The target is a cupin type-2 domain-containing protein from Verrucomicrobiota, possibly a single domain of it.

Target sequence: MDIVNIDQAEPFRTKDGSEIRELLAHRNSSIRSQSLAEARIPIGGSTMEHYHTKAEEIYYITHGTGRMKIGQAERDVRPGDAIAIPPGQAHKLWNTGEELLRLLCCCAPAYEHDDTIITELGQA

Starting antibody Fv, numbered sequentially along each chain: VH: EVQLVESGGGLVQPGGSLRLSCAASGYTSTDYFMNWVRQAPGKGLEWVGWILVPTGATTYAADFKRRFTFSLDTSKSTAYLQMNSLRAEDTAVYYCAKADDGEYEYLDGLDVWGQGTLVTVSS VL: DIQMTQSPSSLSASVGDRVTITCSASQDVSSWLNWYQQKPGKAPKVLIYFAHKLHSGVPSRFSGSGSGTDFTLTISSLQPEDFATYYCQQTYTWVYTFGQGTKVEIK

All structures and binding effects described here are predicted by computation, and none is measured.

The VL Y92L swap is predicted to be neutral for binding. In CDR-L3, leucine lies against target P42 as tyrosine does and preserves the backbone hydrogen bond to target R13, which suggests that neither contact needs an aromatic ring. Elsewhere, VL S30 loses its hydrogen bond to target E19 and VL F50 moves off target E10, at no evident net cost. The starting design remains the parent.

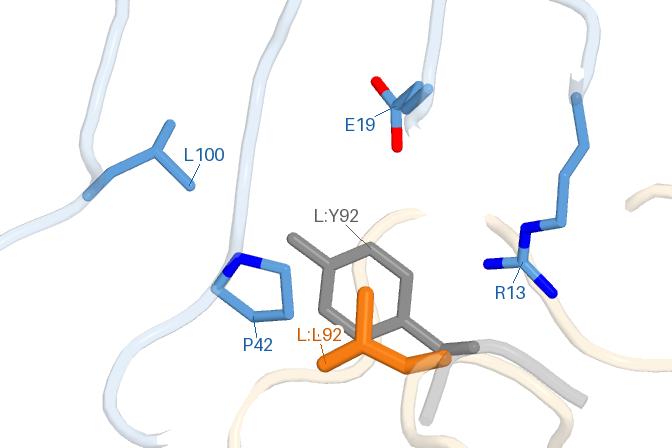
VL Y92L near target R13, E19, P42 and L100, with the old side chain in gray, the new one in orange and target residues in blue. The close-ups each come from a single predicted structure, whose polar contacts are dashed; only those that persist from model to model count as bonds in the text.

The modelled interaction made by the VL S30N, W32F mutant loses much strength against the parent. In the parent, both CDR-L1 residues hydrogen-bond to target E19, and VL W32 also rests against target F12, R13 and E19. The mutant cannot be placed reliably on the target, so its contacts are unknown. Phenylalanine lacks the indole NH, and asparagine is longer than serine, so the pair may no longer suit the carboxylate. Both swaps are dropped.

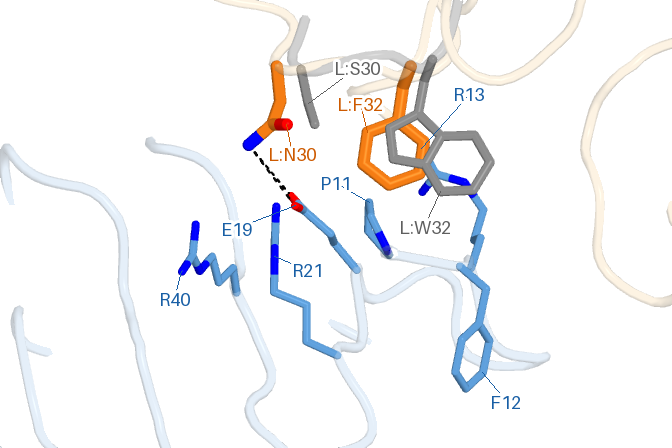
VL S30N and W32F, with target P11, F12, R13, E19, R21 and R40.

Our calculations indicate that VL W32F with VL W94H disfavors complex formation. VL F32 still covers target F12, R13 and E19 but cannot donate the hydrogen bond to E19. In CDR-L3, VL W94 spans target D16, G17 and M48 and hydrogen-bonds to the backbone of target S46, whereas the smaller histidine makes no lasting contact. Either loss could account for the result, and the parent keeps both tryptophans.

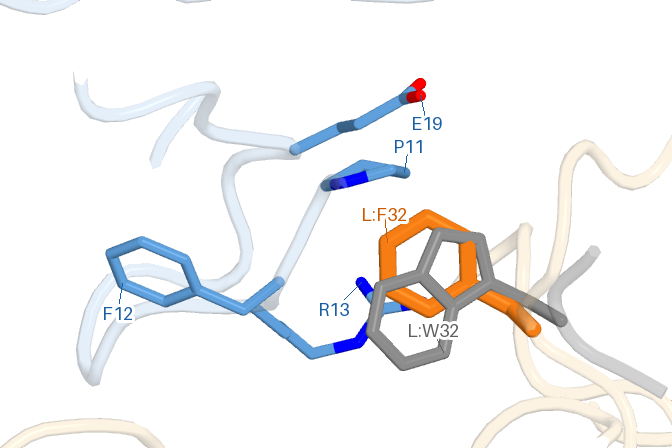
VL W32F, with target P11, F12, R13 and E19.

With VH D31E and VH P54V together, affinity for the target is expected to increase. In CDR-H1, VH D31 only grazes target K15 and I118, while glutamate, longer by one methylene, lies along K15 and forms a salt bridge with it. Neither proline nor valine at VH 54, in CDR-H2, holds a steady contact. The salt bridge is the likelier source of the gain, although an effect of valine on loop shape cannot be excluded. This mutant becomes the parent.

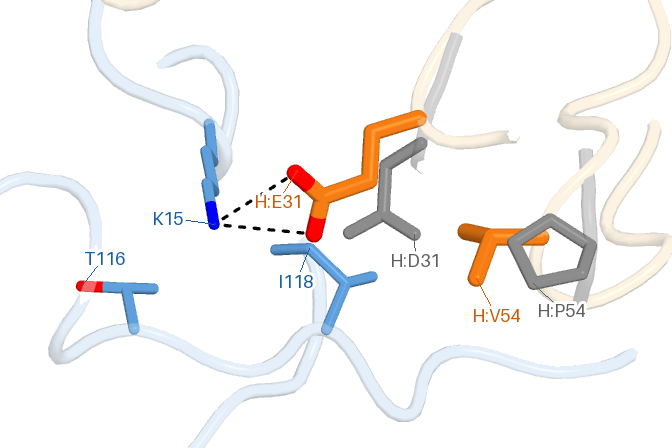
VH D31E and P54V, with target K15, T116 and I118.

Against the parent, the VH F33Y, T59D, E105T mutant likely loses on binding, and by a wide margin. In CDR-H1, VH Y33 retains the contact of phenylalanine with target M48 and adds a hydrogen bond to the backbone of target K15. VH 59 stays at the fringe of the target's C-terminus, and VH 105 only brushes target R13 before and after. VH L107 gains a contact with target G17, and VL K53 takes over from VL F50 in lying against target E10. These contacts do not explain so large a decline, and the mutant is set aside.

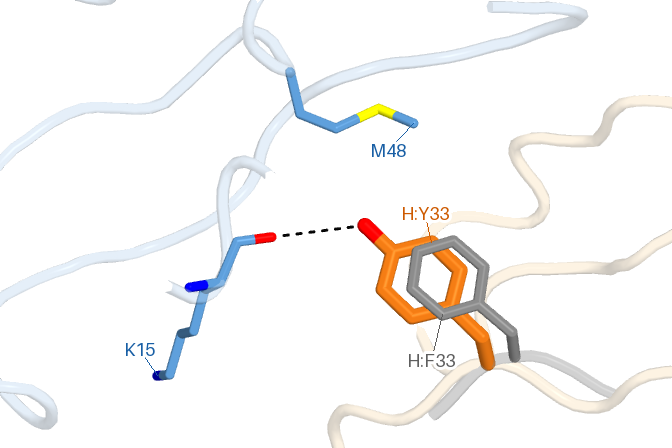
VH F33Y, with target K15 and M48.

Consider VH F33Y with VH Y104S, a pairing that is predicted to worsen binding. VH Y33 again sits on target M48, this time without the hydrogen bond. In CDR-H3, the backbone of VH Y104 hydrogen-bonds to that of target R13, but serine has no stable contact, perhaps because the loop shifts. VH Y60 also loses touch with target Q123. Both mutants carrying VH F33Y fare poorly, which casts suspicion on the hydroxyl without isolating it. The parent is unchanged.

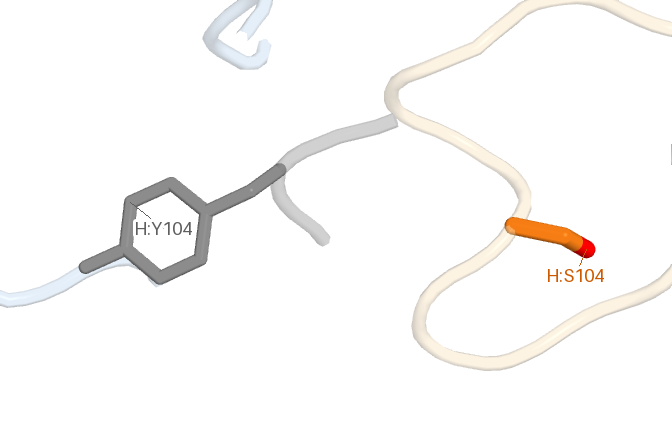
VH Y104S, with the old binder superimposed on the new pose and no target residue near enough to be drawn.

The VL Y96R swap is predicted to help binding. The tyrosine, in CDR-L3, has no persistent contact with the target, and the arginine brings a positive charge close to target R13, which would ordinarily be unfavorable. The contacts therefore do not explain the gain, and any benefit may be indirect, for example through the arrangement of neighboring loops. VL R96 is carried forward in the new parent.

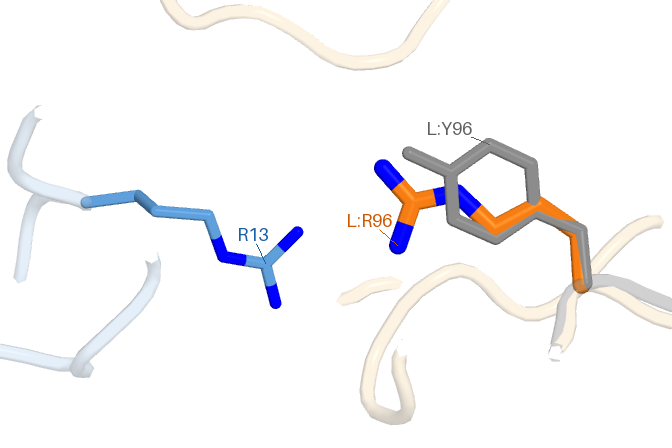
VL Y96R, with target R13.

The computed interaction made by the VH D108R, VL F50W mutant is much weaker than that of the parent. In the parent, VH D108 of CDR-H3 forms a salt bridge with target R13, and the arginine that replaces it does not engage the target. In CDR-L2, tryptophan at VL 50 covers target E10 and P11 just as phenylalanine does. Charge reversal is the more plausible cause, since it removes an acidic partner from a site that already holds target R13 and VL R96, but the swaps are not separated. Neither is kept.

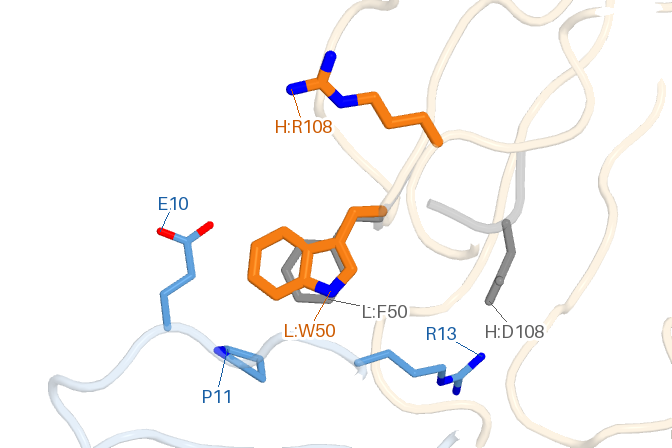
VH D108R and VL F50W, with target E10, P11 and R13.

Our calculations indicate that the combination of VH W50F, T59R and Y106Q favors complex formation. In CDR-H2, VH T59 only skims target Q123 and A124, whereas arginine reaches target E120 and forms a salt bridge, despite lying near the like charge of target K92. VH F50 keeps the contact of tryptophan with target M48 but gives up target A124. VH 106, in CDR-H3, is marginal with either side chain. VH T58 loses a backbone hydrogen bond to target A124, and VL W32 no longer packs against target E19. The new salt bridge may outweigh these losses, though no swap is tested alone. All three enter the parent.

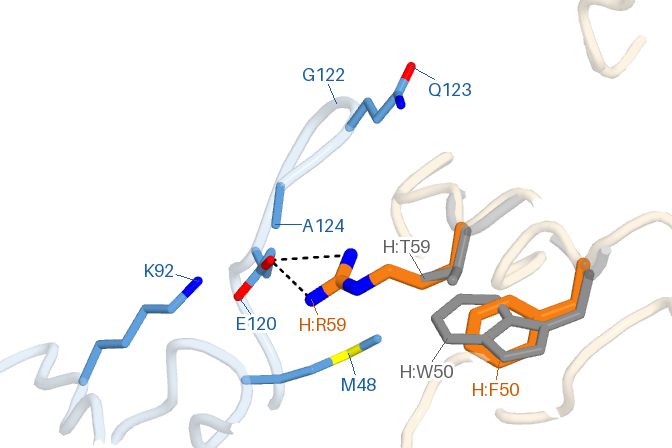
VH T59R and W50F, with target M48, K92, E120, G122, Q123 and A124.

In the event of VH F33P, predicted affinity decreases. Phenylalanine lies against target M48, a flexible, nonpolar side chain well suited to an aromatic partner, and proline makes no steady contact. VH L52 moves from target I118 to M48, VH R59 also meets M48, and VL W32 regains its packing on target E19, but these adjustments do not compensate. The lost ring or the constraint of proline on the CDR-H1 backbone could be responsible. The parent retains VH F33.

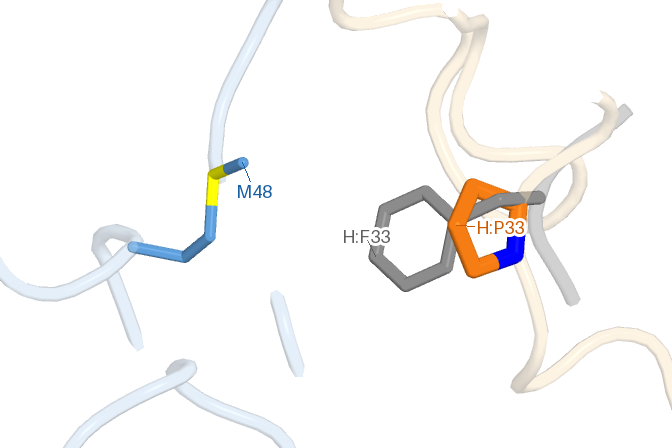
VH F33P, with target M48.

Against the parent, VH T58R likely ties on binding. The CDR-H2 threonine makes only glancing contact with target G122, Q123 and A124. Arginine lies against G122 and hydrogen-bonds to its backbone. These residues end the target chain and may be too mobile or exposed for an added contact to be worth much. The swap is not adopted.

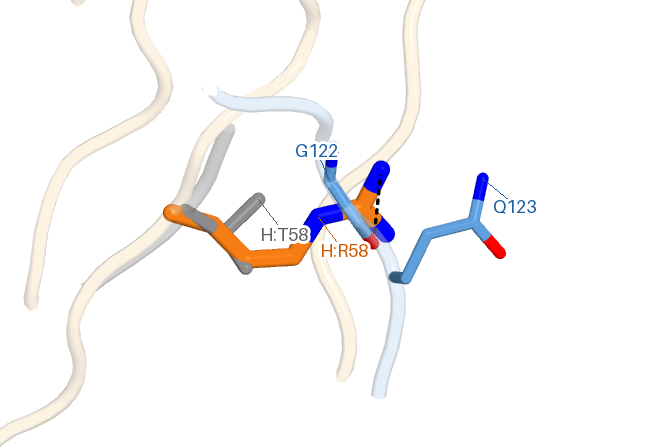
VH T58R, with target G122 and Q123.

Consider VH T58V with VH Y104W, which together are expected to leave binding about the same. VH V58 makes a backbone-to-backbone hydrogen bond with target G122 and rests on target Q123, both closer contacts than threonine achieves. VH Y104 has no steady contact in the current parent, while tryptophan reaches target K15 and H113. The added contacts bring no net gain, suggesting that both positions are peripheral, and the parent stands.

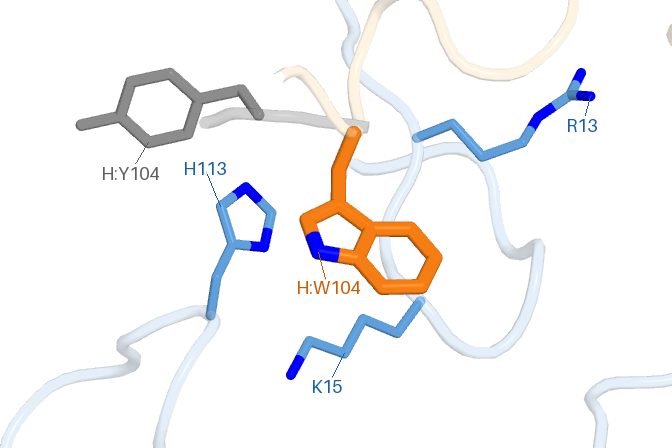
VH Y104W, with target R13, K15 and H113.

The VH Y104F swap is neutral for predicted binding. Without the hydroxyl, the ring settles against target K15, a contact that tyrosine does not maintain. As with tryptophan, an aromatic ring on this lysine seems to be tolerated without being rewarded. VH Y104 stays in the parent.

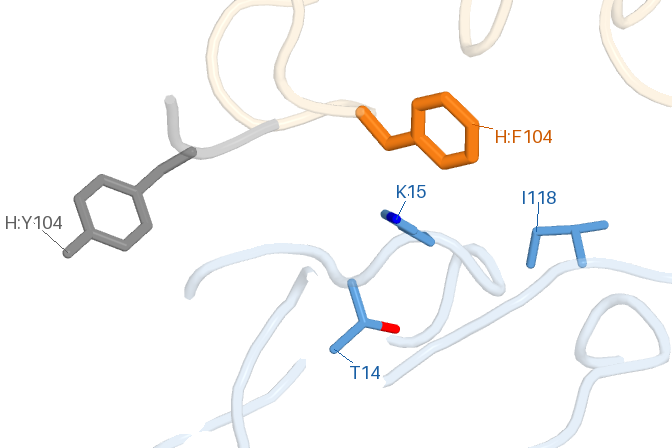
VH Y104F, with target T14, K15 and I118 and the old binder superimposed on the new pose.

The interaction made by the mutant combining VH F50L, VH L52K and VL R96L loses a great deal of its predicted strength. No dependable pose emerges, so only the parent's contacts can guide interpretation. There, VH F50 lies on target M48 and VH L52 on target I118. The swaps remove a ring from the first contact, put a charge at the second, and take away the VL arginine that was beneficial on its own. Any of these could contribute, and all are discarded.

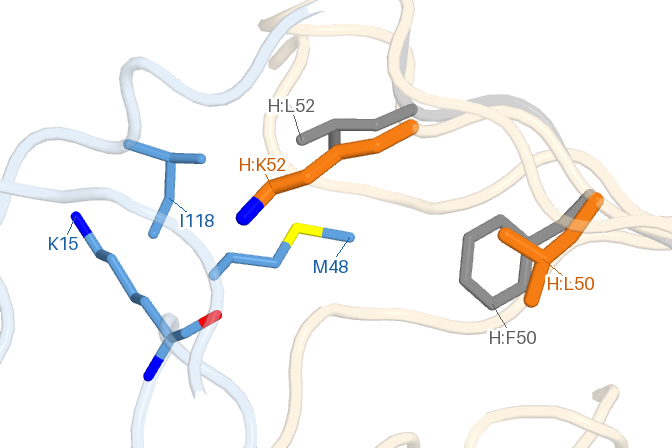
VH L52K and F50L, with target K15, M48 and I118 and the mutant superimposed on the parent's pose.

Our calculations indicate that VH L52I, G56Y and R59Q together strongly disfavor complex formation. Neutral glutamine at VH 59 gives up the salt bridge to target E120 and finds no other partner. VH I52 contacts target M48 instead of I118, and VH F33 loses its hold on M48. Tyrosine at VH 56 only grazes target G122, as glycine does, and may strain the CDR-H2 turn. The result is consistent with a useful salt bridge at VH 59, but the disturbed nonpolar packing could matter as much. The parent is retained.

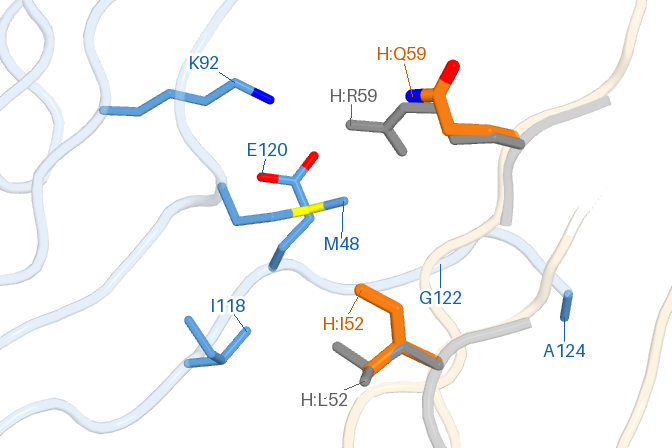
VH R59Q and L52I, with target M48, K92, I118, E120, G122 and A124.

With VH T58H, VL S30N and VL W94S, affinity for the target will probably fall sharply, according to the model. VH H58 lies against target G122 and Q123 and hydrogen-bonds to their backbone. However, VL N30 loses the hydrogen bond to target E19, and VL S94 loses all the contacts of tryptophan with target D16, G17, S46 and M48. Among smaller shifts, VH Q106 gains a backbone hydrogen bond with target R13, while VH T55 and VL F50 leave target T119 and E10. The VL losses appear to outweigh the gains at the target's tail, and the mutant is not kept.

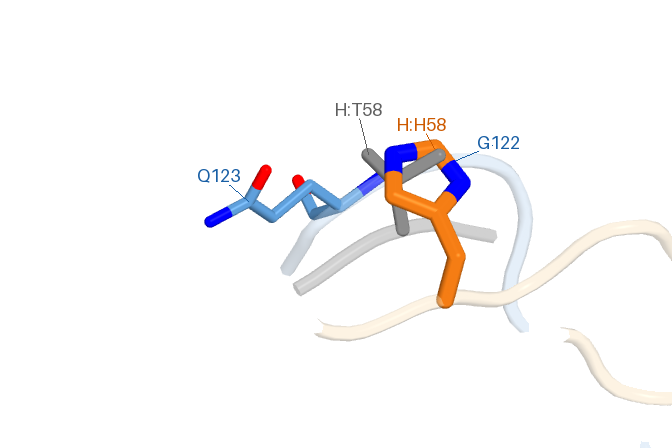
VH T58H, with target G122 and Q123.

The best design carries VH D31E, W50F, P54V, T59R and Y106Q together with VL Y96R. It is predicted to bind far better than the starting design, and its interface is modelled with confidence.

Final sequences: VH: EVQLVESGGGLVQPGGSLRLSCAASGYTSTEYFMNWVRQAPGKGLEWVGFILVVTGATRYAADFKRRFTFSLDTSKSTAYLQMNSLRAEDTAVYYCAKADDGEYEQLDGLDVWGQGTLVTVSS VL: DIQMTQSPSSLSASVGDRVTITCSASQDVSSWLNWYQQKPGKAPKVLIYFAHKLHSGVPSRFSGSGSGTDFTLTISSLQPEDFATYYCQQTYTWVRTFGQGTKVEIK

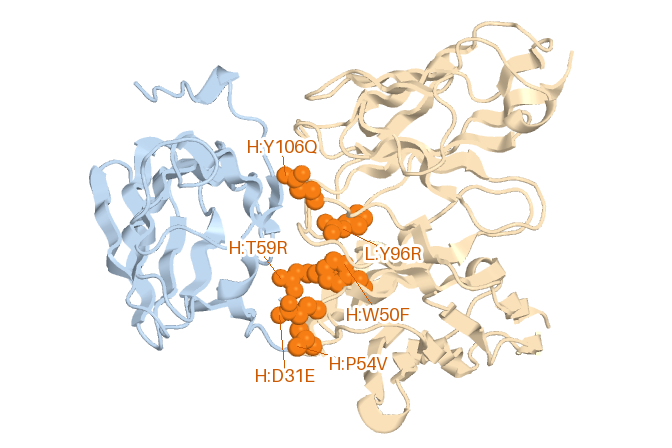
The whole final complex, with the target in pale blue, the binder in pale orange and side chains that differ from the start as orange spheres.

For this target, the predictions favor large nonpolar side chains around target M48, supplied by VH F33, VH F50 and VL W94, with VH L52 on target I118. They also favor charged residues that reach complementary partners: VH E31 for target K15, VH D108 for target R13 and VH R59 for target E120. VL W32 suits target F12, R13 and E19 by combining a broad ring with a hydrogen-bond donor. VL S30 at target E19, VL F50 and K53 at target E10, and VH T55 at the backbone of target E120 complete the main contacts. Arginine is preferred to tyrosine at VL 96, for reasons the contacts do not reveal.

Leucine serves as well as tyrosine at VL 92, and extra contacts from VH 58 or an aromatic VH 104 bring no predicted gain. The predictions argue against proline at VH 33. On the weaker evidence of combined swaps, they also argue against tyrosine there, smaller residues in place of VL W32 or W94, asparagine at VL 30, lysine at VH 52, and swaps that break the salt bridges of VH 59 or VH 108.